Nanobody substitutions against the sporulation protein YqfC

The target was YqfC, a sporulation protein from Bacillales, and the binder was a 125-residue nanobody.

Target sequence: MAKSFLQQMRKWMTQKMDLPEDVMMDLPRVTMIGQIHIYIENHRGLLTFTDREVRLLLKQGQLLIKGEQFVIKMILPEEILLQGKIVEVIYLEQ

Starting nanobody: QVQLVESGGGVVQPGRSLRLSCAASGSISSFDSVGWYRQAPGKQRELVASIMIKGDITNYADSVKGRFTISRDNSKNTMYLQMNSLKPEDTAVYYCYAFTLEDPTSGTRTAKYYWGQGTQVTVSS

Structure prediction before any mutation:
């Protein structure tokens, strides 16, 4: 997936929704393309990874992604692109 | 333990170039991704450039595309950031990073992130 396309879409959504840029930089952004790709921005670290479960630290709480056959296609300190069958995306308070 | 050490920062005038280096104590080709972040005072750190080691795929922030080039020399375990046409808004502490997934025994992988201590780049007239 081209990272520049996702960044351009994020810019358009920021402008259209009239959100302050500092708020947008703090919030986790989750983009799903069907049930086969999930792109997460602004996470605060990958905690655990298996082929069925991914757990990410957020600024507040955690993000839990459950599914099957997970493969990390891209990983950066605050961004991850995951491929696989996505079953659940859960925000956890911690 | 992997250690990363940045060098090459300094004070330069707008329009000039700098080359940053990041030396690793281990093999660069063994990581999943490596790259550079920067942080200006009072701001959140932001990605500048990265290399996904598998596939040798590079990524750049929009603000530096066409001006900055990330590269690596596996024989020296060093990555580089060539910064051309520097602007005052490029002023920041630049950090190199490395990331790997480790699978110690159980099939559950855990993330390991390594960061350098940073090198200051200042662009002012």
């Amino acid at each position: 997936m081209a990272k520049s396309f996702l960044q351009q879409m994020r810019k358009w959504m920021t402008q259209k929704m009239d959100l302050p840029e500092d708020v947008m930089m703090d919030l986790p952004r989750v983009t799903m393309i069907g049930q086969i790709h999930i792109y997460i921005e602004n996470h605060r670290g990958l905690l655990t990874f298996t082929d069925r479960e991914v757990r990410l630290l957020l600024k507040q709480g955690q993000l839990l992604i459950k599914g099957e056959q997970f493969v990390i296609k891209m990983i950066l300190p605050e961004e991850i692109l995951l491929q696989g069958k996505i079953v659940e995306v859960i925000y956890l308070e911690q | 333990q992997v250690q990363l050490v940045e060098s090459g920062g300094g004070v330069v005038q707008p329009g000039r170039s700098l080359r940053l280096s990041c030396a690793a104590s281990g093999s660069i080709s063994s990581f999943d991704s490596v790259g550079w972040y920067r942080q200006a005072p009072g701001k959140q750190r932001e990605l500048v450039a990265s290399i996904m080691i598998k596939g040798d795929i590079t990524n750049y922030a929009d603000s530096v595309k066409g001006r900055f080039t990330i590269s690596r020399d596996n024989s020296k375990n060093t990555m580089y950031l060539q910064m051309n046409s520097l602007k005052p808004e490029d002023t920041a502490v630049y950090y190199c990073y490395a990331f790997t997934l480790e699978d110690p025994t159980s099939g559950t992988r855990t993330a390991k992130y390594y960061w350098g201590q940073g090198t200051q780049v200042t662009v002012s007239s």

The site lay around two largely strand-like stretches of the target, Leu46 to Thr50 and Ile72 to Glu79, plus the helical residues Asp22 and Met25. Numbering runs sequentially along each chain, without an antibody scheme. All structures were modeled, so every effect on binding is a prediction rather than a measurement. Substitutions are always in the nanobody, and "the baseline" means the best design up to that point.

1. The first variant combined S50N in CDR2 with Y113R in CDR3. The starting design had no reliable pose, so neither old residue had known contacts. The pair was expected to weaken binding. The variant lacked a reliable pose too, leaving no contacts to explain the drop.

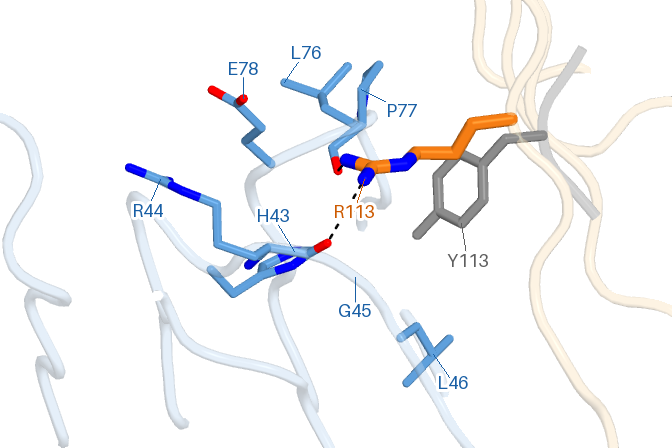
Y113R with target Leu46, Leu76, Pro77 and Glu78, the old side chain in gray, the new one in orange and the target's residues in blue. The close-ups each come from a single predicted structure, whose polar contacts are dashed; some don't hold up in repeat predictions, and the text doesn't count them.

2. S33G in CDR1 and Y97H in CDR3 also replaced residues with no assignable contacts. Once they were introduced, the nanobody became a weaker binder in the prediction. Its placement remained uncertain, and the starting design stayed the baseline.

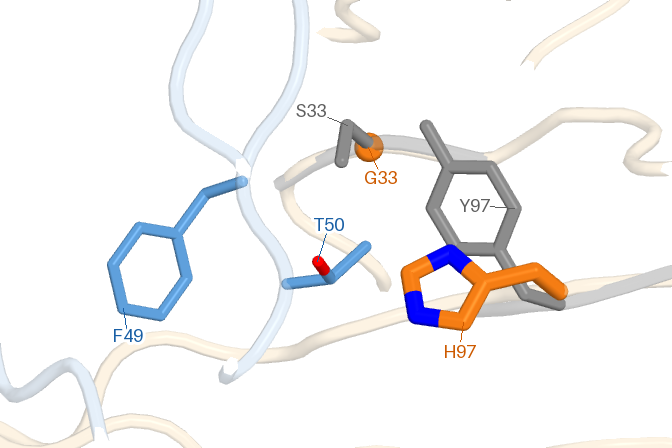
Y97H and S33G, with target Phe49 and Thr50.

3. F99I and Y113N replaced two CDR3 aromatics, again with no known partners. For this variant, we'd expect much stronger binding than the baseline's, and it became the new baseline. A well-defined pose emerged, with Ile99 against target Ile75, Leu76 and Pro77, and Asn113 hydrogen bonded to that proline's backbone. A compact aliphatic side chain plausibly suited this hydrophobic patch, though neither substitution was tested alone.

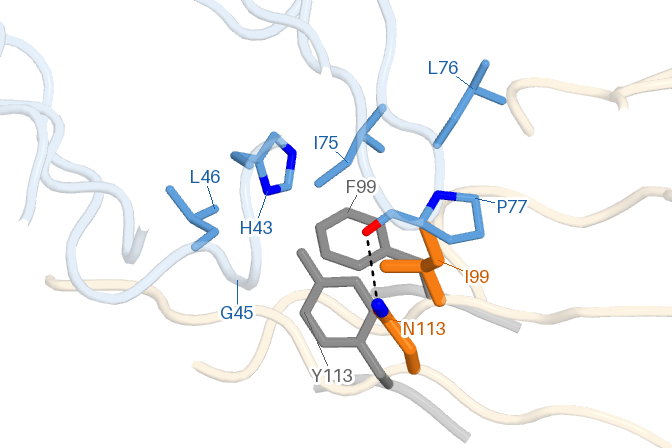
Y113N and F99I, with target Leu46, Ile75, Leu76 and Pro77.

4. Consider M52F in CDR2 with T110R in CDR3. Met52 had rested on target Met74 and Ile75, while Thr110 had hydrogen bonded to the backbone of target Leu46 and Leu47. Predicted affinity was neither raised nor lowered, so the baseline stood. Phe52 spread across target Ile72 through Ile75, but Arg110 traded the hydrogen bonds for packing against target Leu47. A gain may have offset a loss.

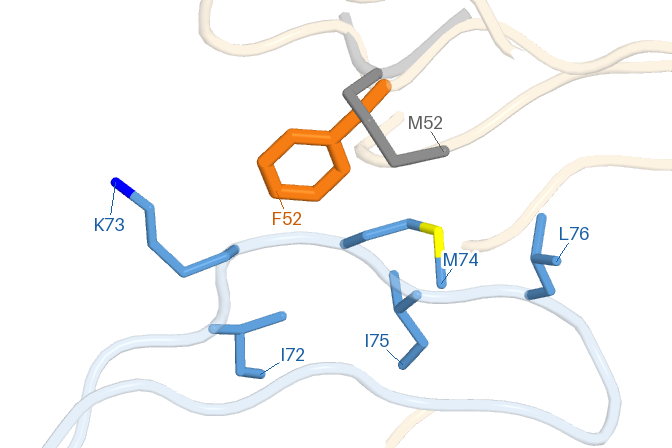
M52F, with target Ile72 through Leu76.

5. L101V shortened a CDR3 side chain touching target Ile72, and N113Y restored tyrosine where asparagine had bonded to the target's Pro77 backbone. The pair was expected to leave binding about as it was and was not kept. Val101 still reached target Ile72, while Tyr113 met target Gly45 and Pro77 and hydrogen bonded to the Leu46 backbone. Asparagine thus seemed dispensable, which pointed indirectly to Ile99 as the source of the earlier gain.

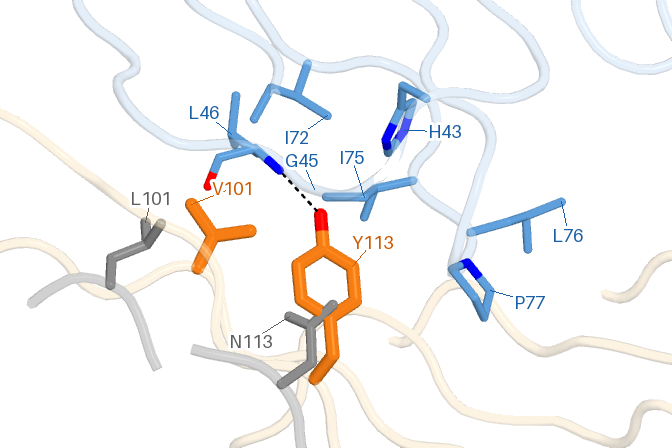
N113Y and L101V, with target Gly45, Leu46, Ile72 and Pro77.

6. Y97D and L101W altered the residues lying against target Pro77 and Ile72, respectively. With both in place, the nanobody became a far weaker binder in the model. No dependable pose remained. Aspartate was probably a poor substitute for a ring against proline, and tryptophan may have been too bulky, but either could have been responsible.

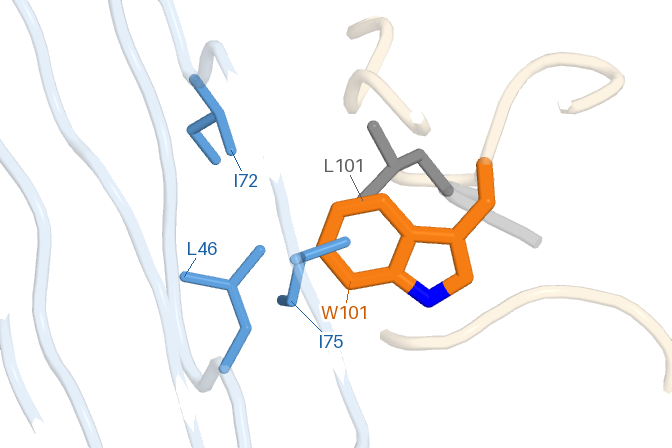
L101W, with target Leu46, Ile72 and Ile75.

7. Next came S33Q and N113F. Ser33 had touched target Ile75 and hydrogen bonded to its backbone, and Asn113 had bonded to the backbone of target Pro77. We'd expect this variant to bind much more weakly than the baseline. It could not be placed reliably. Since position 113 had already accepted a ring, the longer glutamine was the likelier culprit, although phenylalanine also lacked tyrosine's hydrogen-bonding hydroxyl.

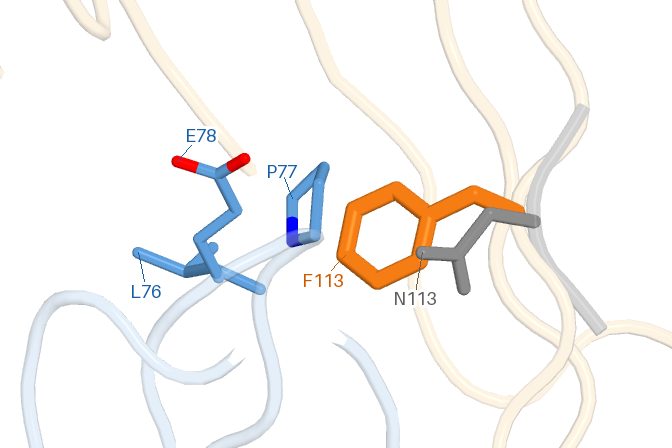
N113F, with target Leu76, Pro77 and Glu78.

8. Take S33D with S50R, replacing the serine bonded to target Ile75 and another that only grazed target Leu76. Computed affinity fell sharply. Asp33 lost the hydrogen bond and merely brushed target Ile75 and Leu76, while Arg50 took up contact with target Met74 and the binder's Met52 lost it. New packing by binder Thr108 on target Thr48 and binder Asn113 on target Pro77 did not compensate. Charged groups probably sat badly on this nonpolar stretch.

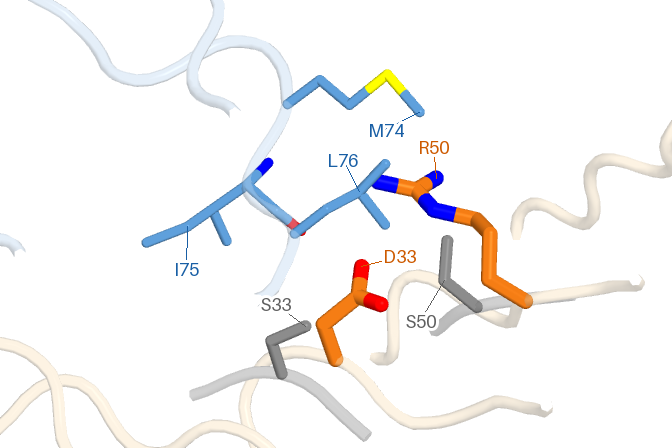
S33D and S50R, with target Met74, Ile75 and Leu76.

9. Y97M and A111I were both in CDR3. Tyr97 had leaned on target Pro77, and Ala111 had both touched target Leu46 and shared a backbone hydrogen bond with it. The pair was expected to weaken binding greatly. Met97 still met the proline and Ile111 touched target Leu46 and Ile75, but the backbone bond vanished, as did both bonds from binder Thr110. The larger isoleucine may have pried the loop away from the target backbone.

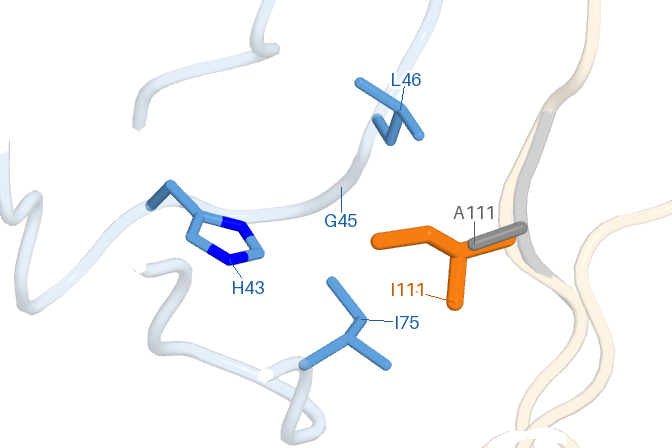
A111I, with target Gly45, Leu46 and Ile75.

10. S33V and L101Y changed the serine bonded to target Ile75 and the leucine against target Ile72. Once they were made, the nanobody became a much weaker predicted binder. There was no trustworthy pose to inspect. Valine could not supply serine's side-chain hydrogen bond, and tyrosine, like tryptophan before it, may have crowded position 101.

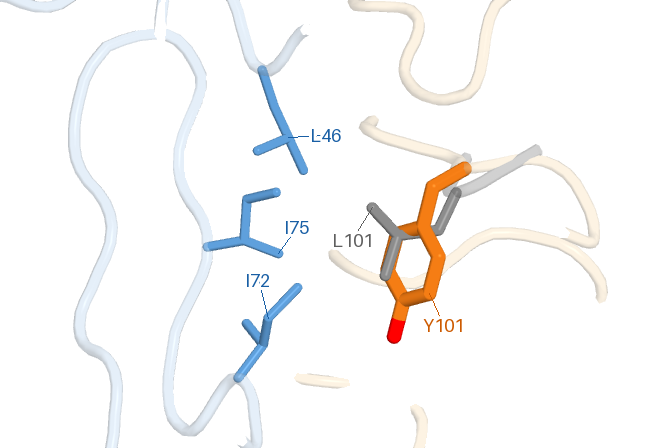
L101Y, with target Leu46, Ile72 and Ile75.

11. D103E and P104I changed two CDR3 residues that had no persistent contact with the target. For this variant, we'd expect stronger binding than the baseline's, and both substitutions were carried forward. Glu103 still had no steady partner and Ile104 only skimmed target Leu47 and Thr48, but binder Thr108 gained packing against target Thr48. Removing the proline may have let the loop settle closer, though these contacts explained little by themselves.

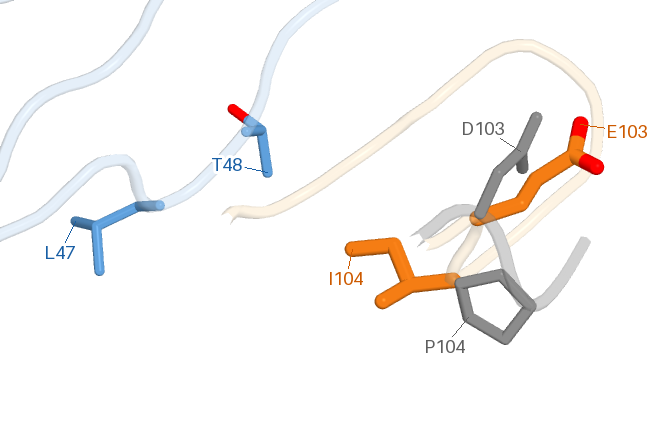
P104I and D103E, with target Leu47 and Thr48.

12. Consider Y97Q with R109Q in CDR3. Tyr97 had covered target Pro77, and Arg109 had paired backbone to backbone with target Phe49. Predicted affinity was greatly lowered. The nanobody adopted a different pose, with Gln97 bonded to the backbone of target Phe49 and the Gln109 backbone bonded to target Ile75. Losing the tyrosine's packing may have destabilized the original arrangement.

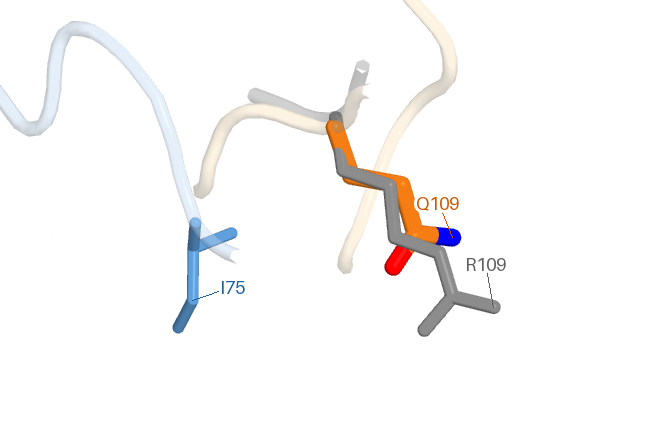
R109Q, with target Ile75.

13. G55D changed a CDR2 residue with no lasting target contact, and R109L changed the backbone partner of target Phe49. Together they were expected to leave binding essentially unchanged, and the baseline stayed. Asp55 found no partner. Leu109 kept the backbone bond and added packing against target Phe49, while binder Met52 lost touch with target Ile75. A bond made through the main chain evidently did not require arginine.

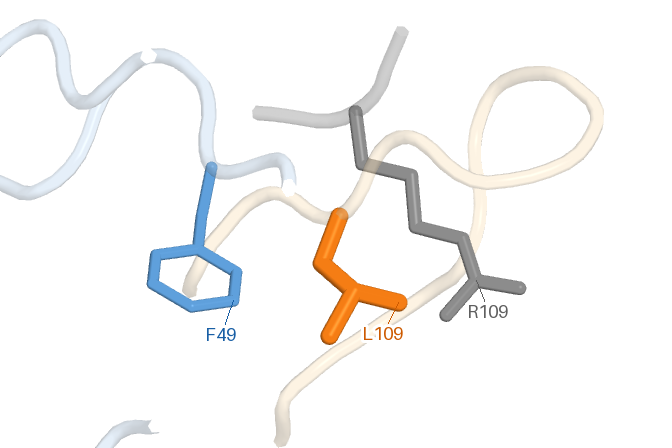
R109L, with target Phe49.

14. T105R, at a CDR3 position without steady contacts, was paired with R109L, again at the residue bonded to target Phe49. The nanobody became neither a tighter nor a weaker binder in the model, so neither was kept. Arg105 just grazed target Thr48. Leu109 again kept its bond and packed against the phenylalanine, but binder Asn113 lost its bond to target Pro77, perhaps cancelling any benefit.

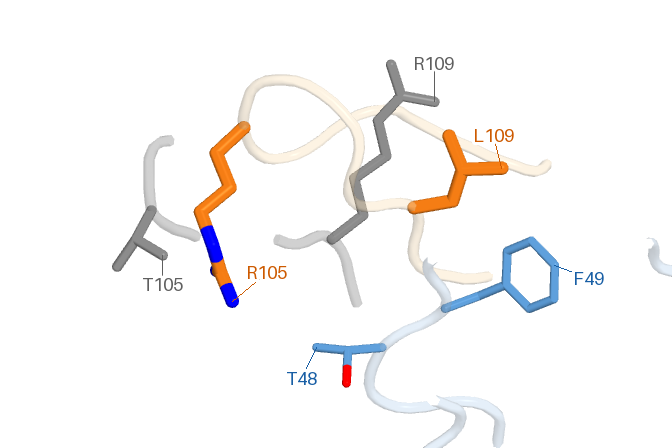
R109L and T105R, with target Thr48 and Phe49.

15. M52I and Y97Q replaced the methionine against target Met74 and Ile75 and the tyrosine against target Pro77. We'd expect far weaker binding than the baseline's. No convincing pose survived. Every variant lacking Tyr97 had fared worse, making it the main suspect, although a branched residue at 52 could have contributed.

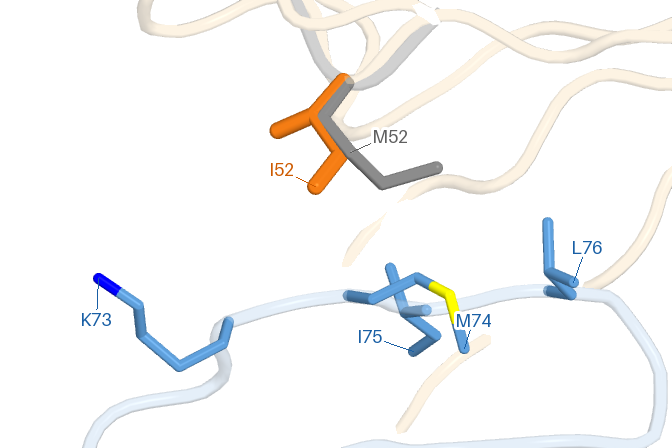
M52I, with target Lys73 through Leu76.

16. Take K54S in CDR2 with T105R, where neither old residue had consistently touched the target. Computed affinity was about level with the baseline's, which was retained. Ser54 made no stable contact and Arg105 barely reached target Thr48, so both positions were probably too peripheral to matter much.

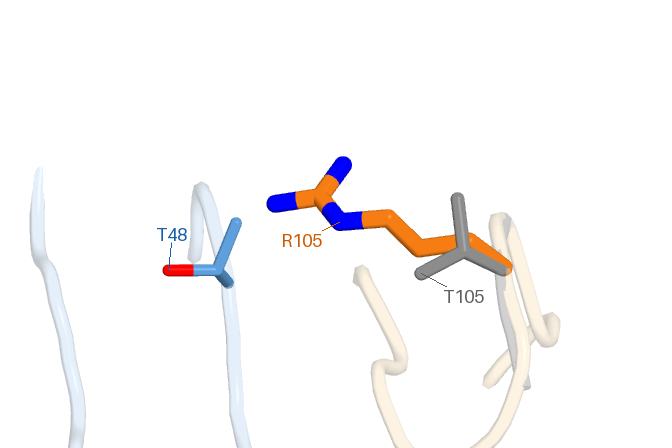
T105R, with target Thr48.

The best design overall was variant 11, carrying F99I, D103E, P104I and Y113N. It had a confidently modeled interface and was predicted to bind far better than the starting nanobody.

Final nanobody: QVQLVESGGGVVQPGRSLRLSCAASGSISSFDSVGWYRQAPGKQRELVASIMIKGDITNYADSVKGRFTISRDNSKNTMYLQMNSLKPEDTAVYYCYAITLEEITSGTRTAKNYWGQGTQVTVSS

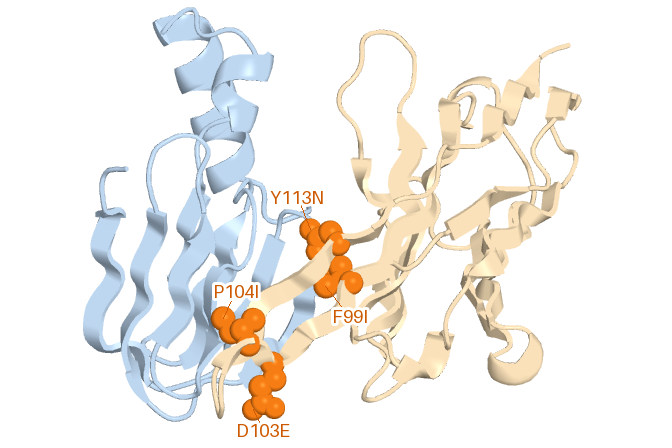
The final complex, with the target in pale blue, the binder in pale orange and the side chains that differ from the start as orange spheres.

The predictions favored nonpolar coverage of the target's Ile72 to Pro77 stretch. Binder Ile99 covered target Ile75 through Pro77, and binder Tyr97, helped by framework Tyr37 and Trp115, surrounded that proline. Binder position 52 accepted methionine or phenylalanine against target Met74 and Ile75, and position 101 suited leucine or valine against target Ile72. The framework also placed its Leu47 on target Leu76 and its Gln44 on target Met25.

They also favored hydrogen bonds to the target's backbone. Binder Ser33, small and polar, bonded to target Ile75, while binder residues 109 to 111 ran along target Leu46 to Phe49, with Thr108 packing beside them. Position 109 accepted arginine or leucine, 111 seemed to need a small side chain, and 113 took asparagine or tyrosine, both able to hydrogen bond. The models argued against replacing Ser33 or Tyr97, putting large aromatics at 101, adding bulk at 111 or bringing charge to 33 and 50. Because substitutions always came in pairs, each of these preferences remains an inference.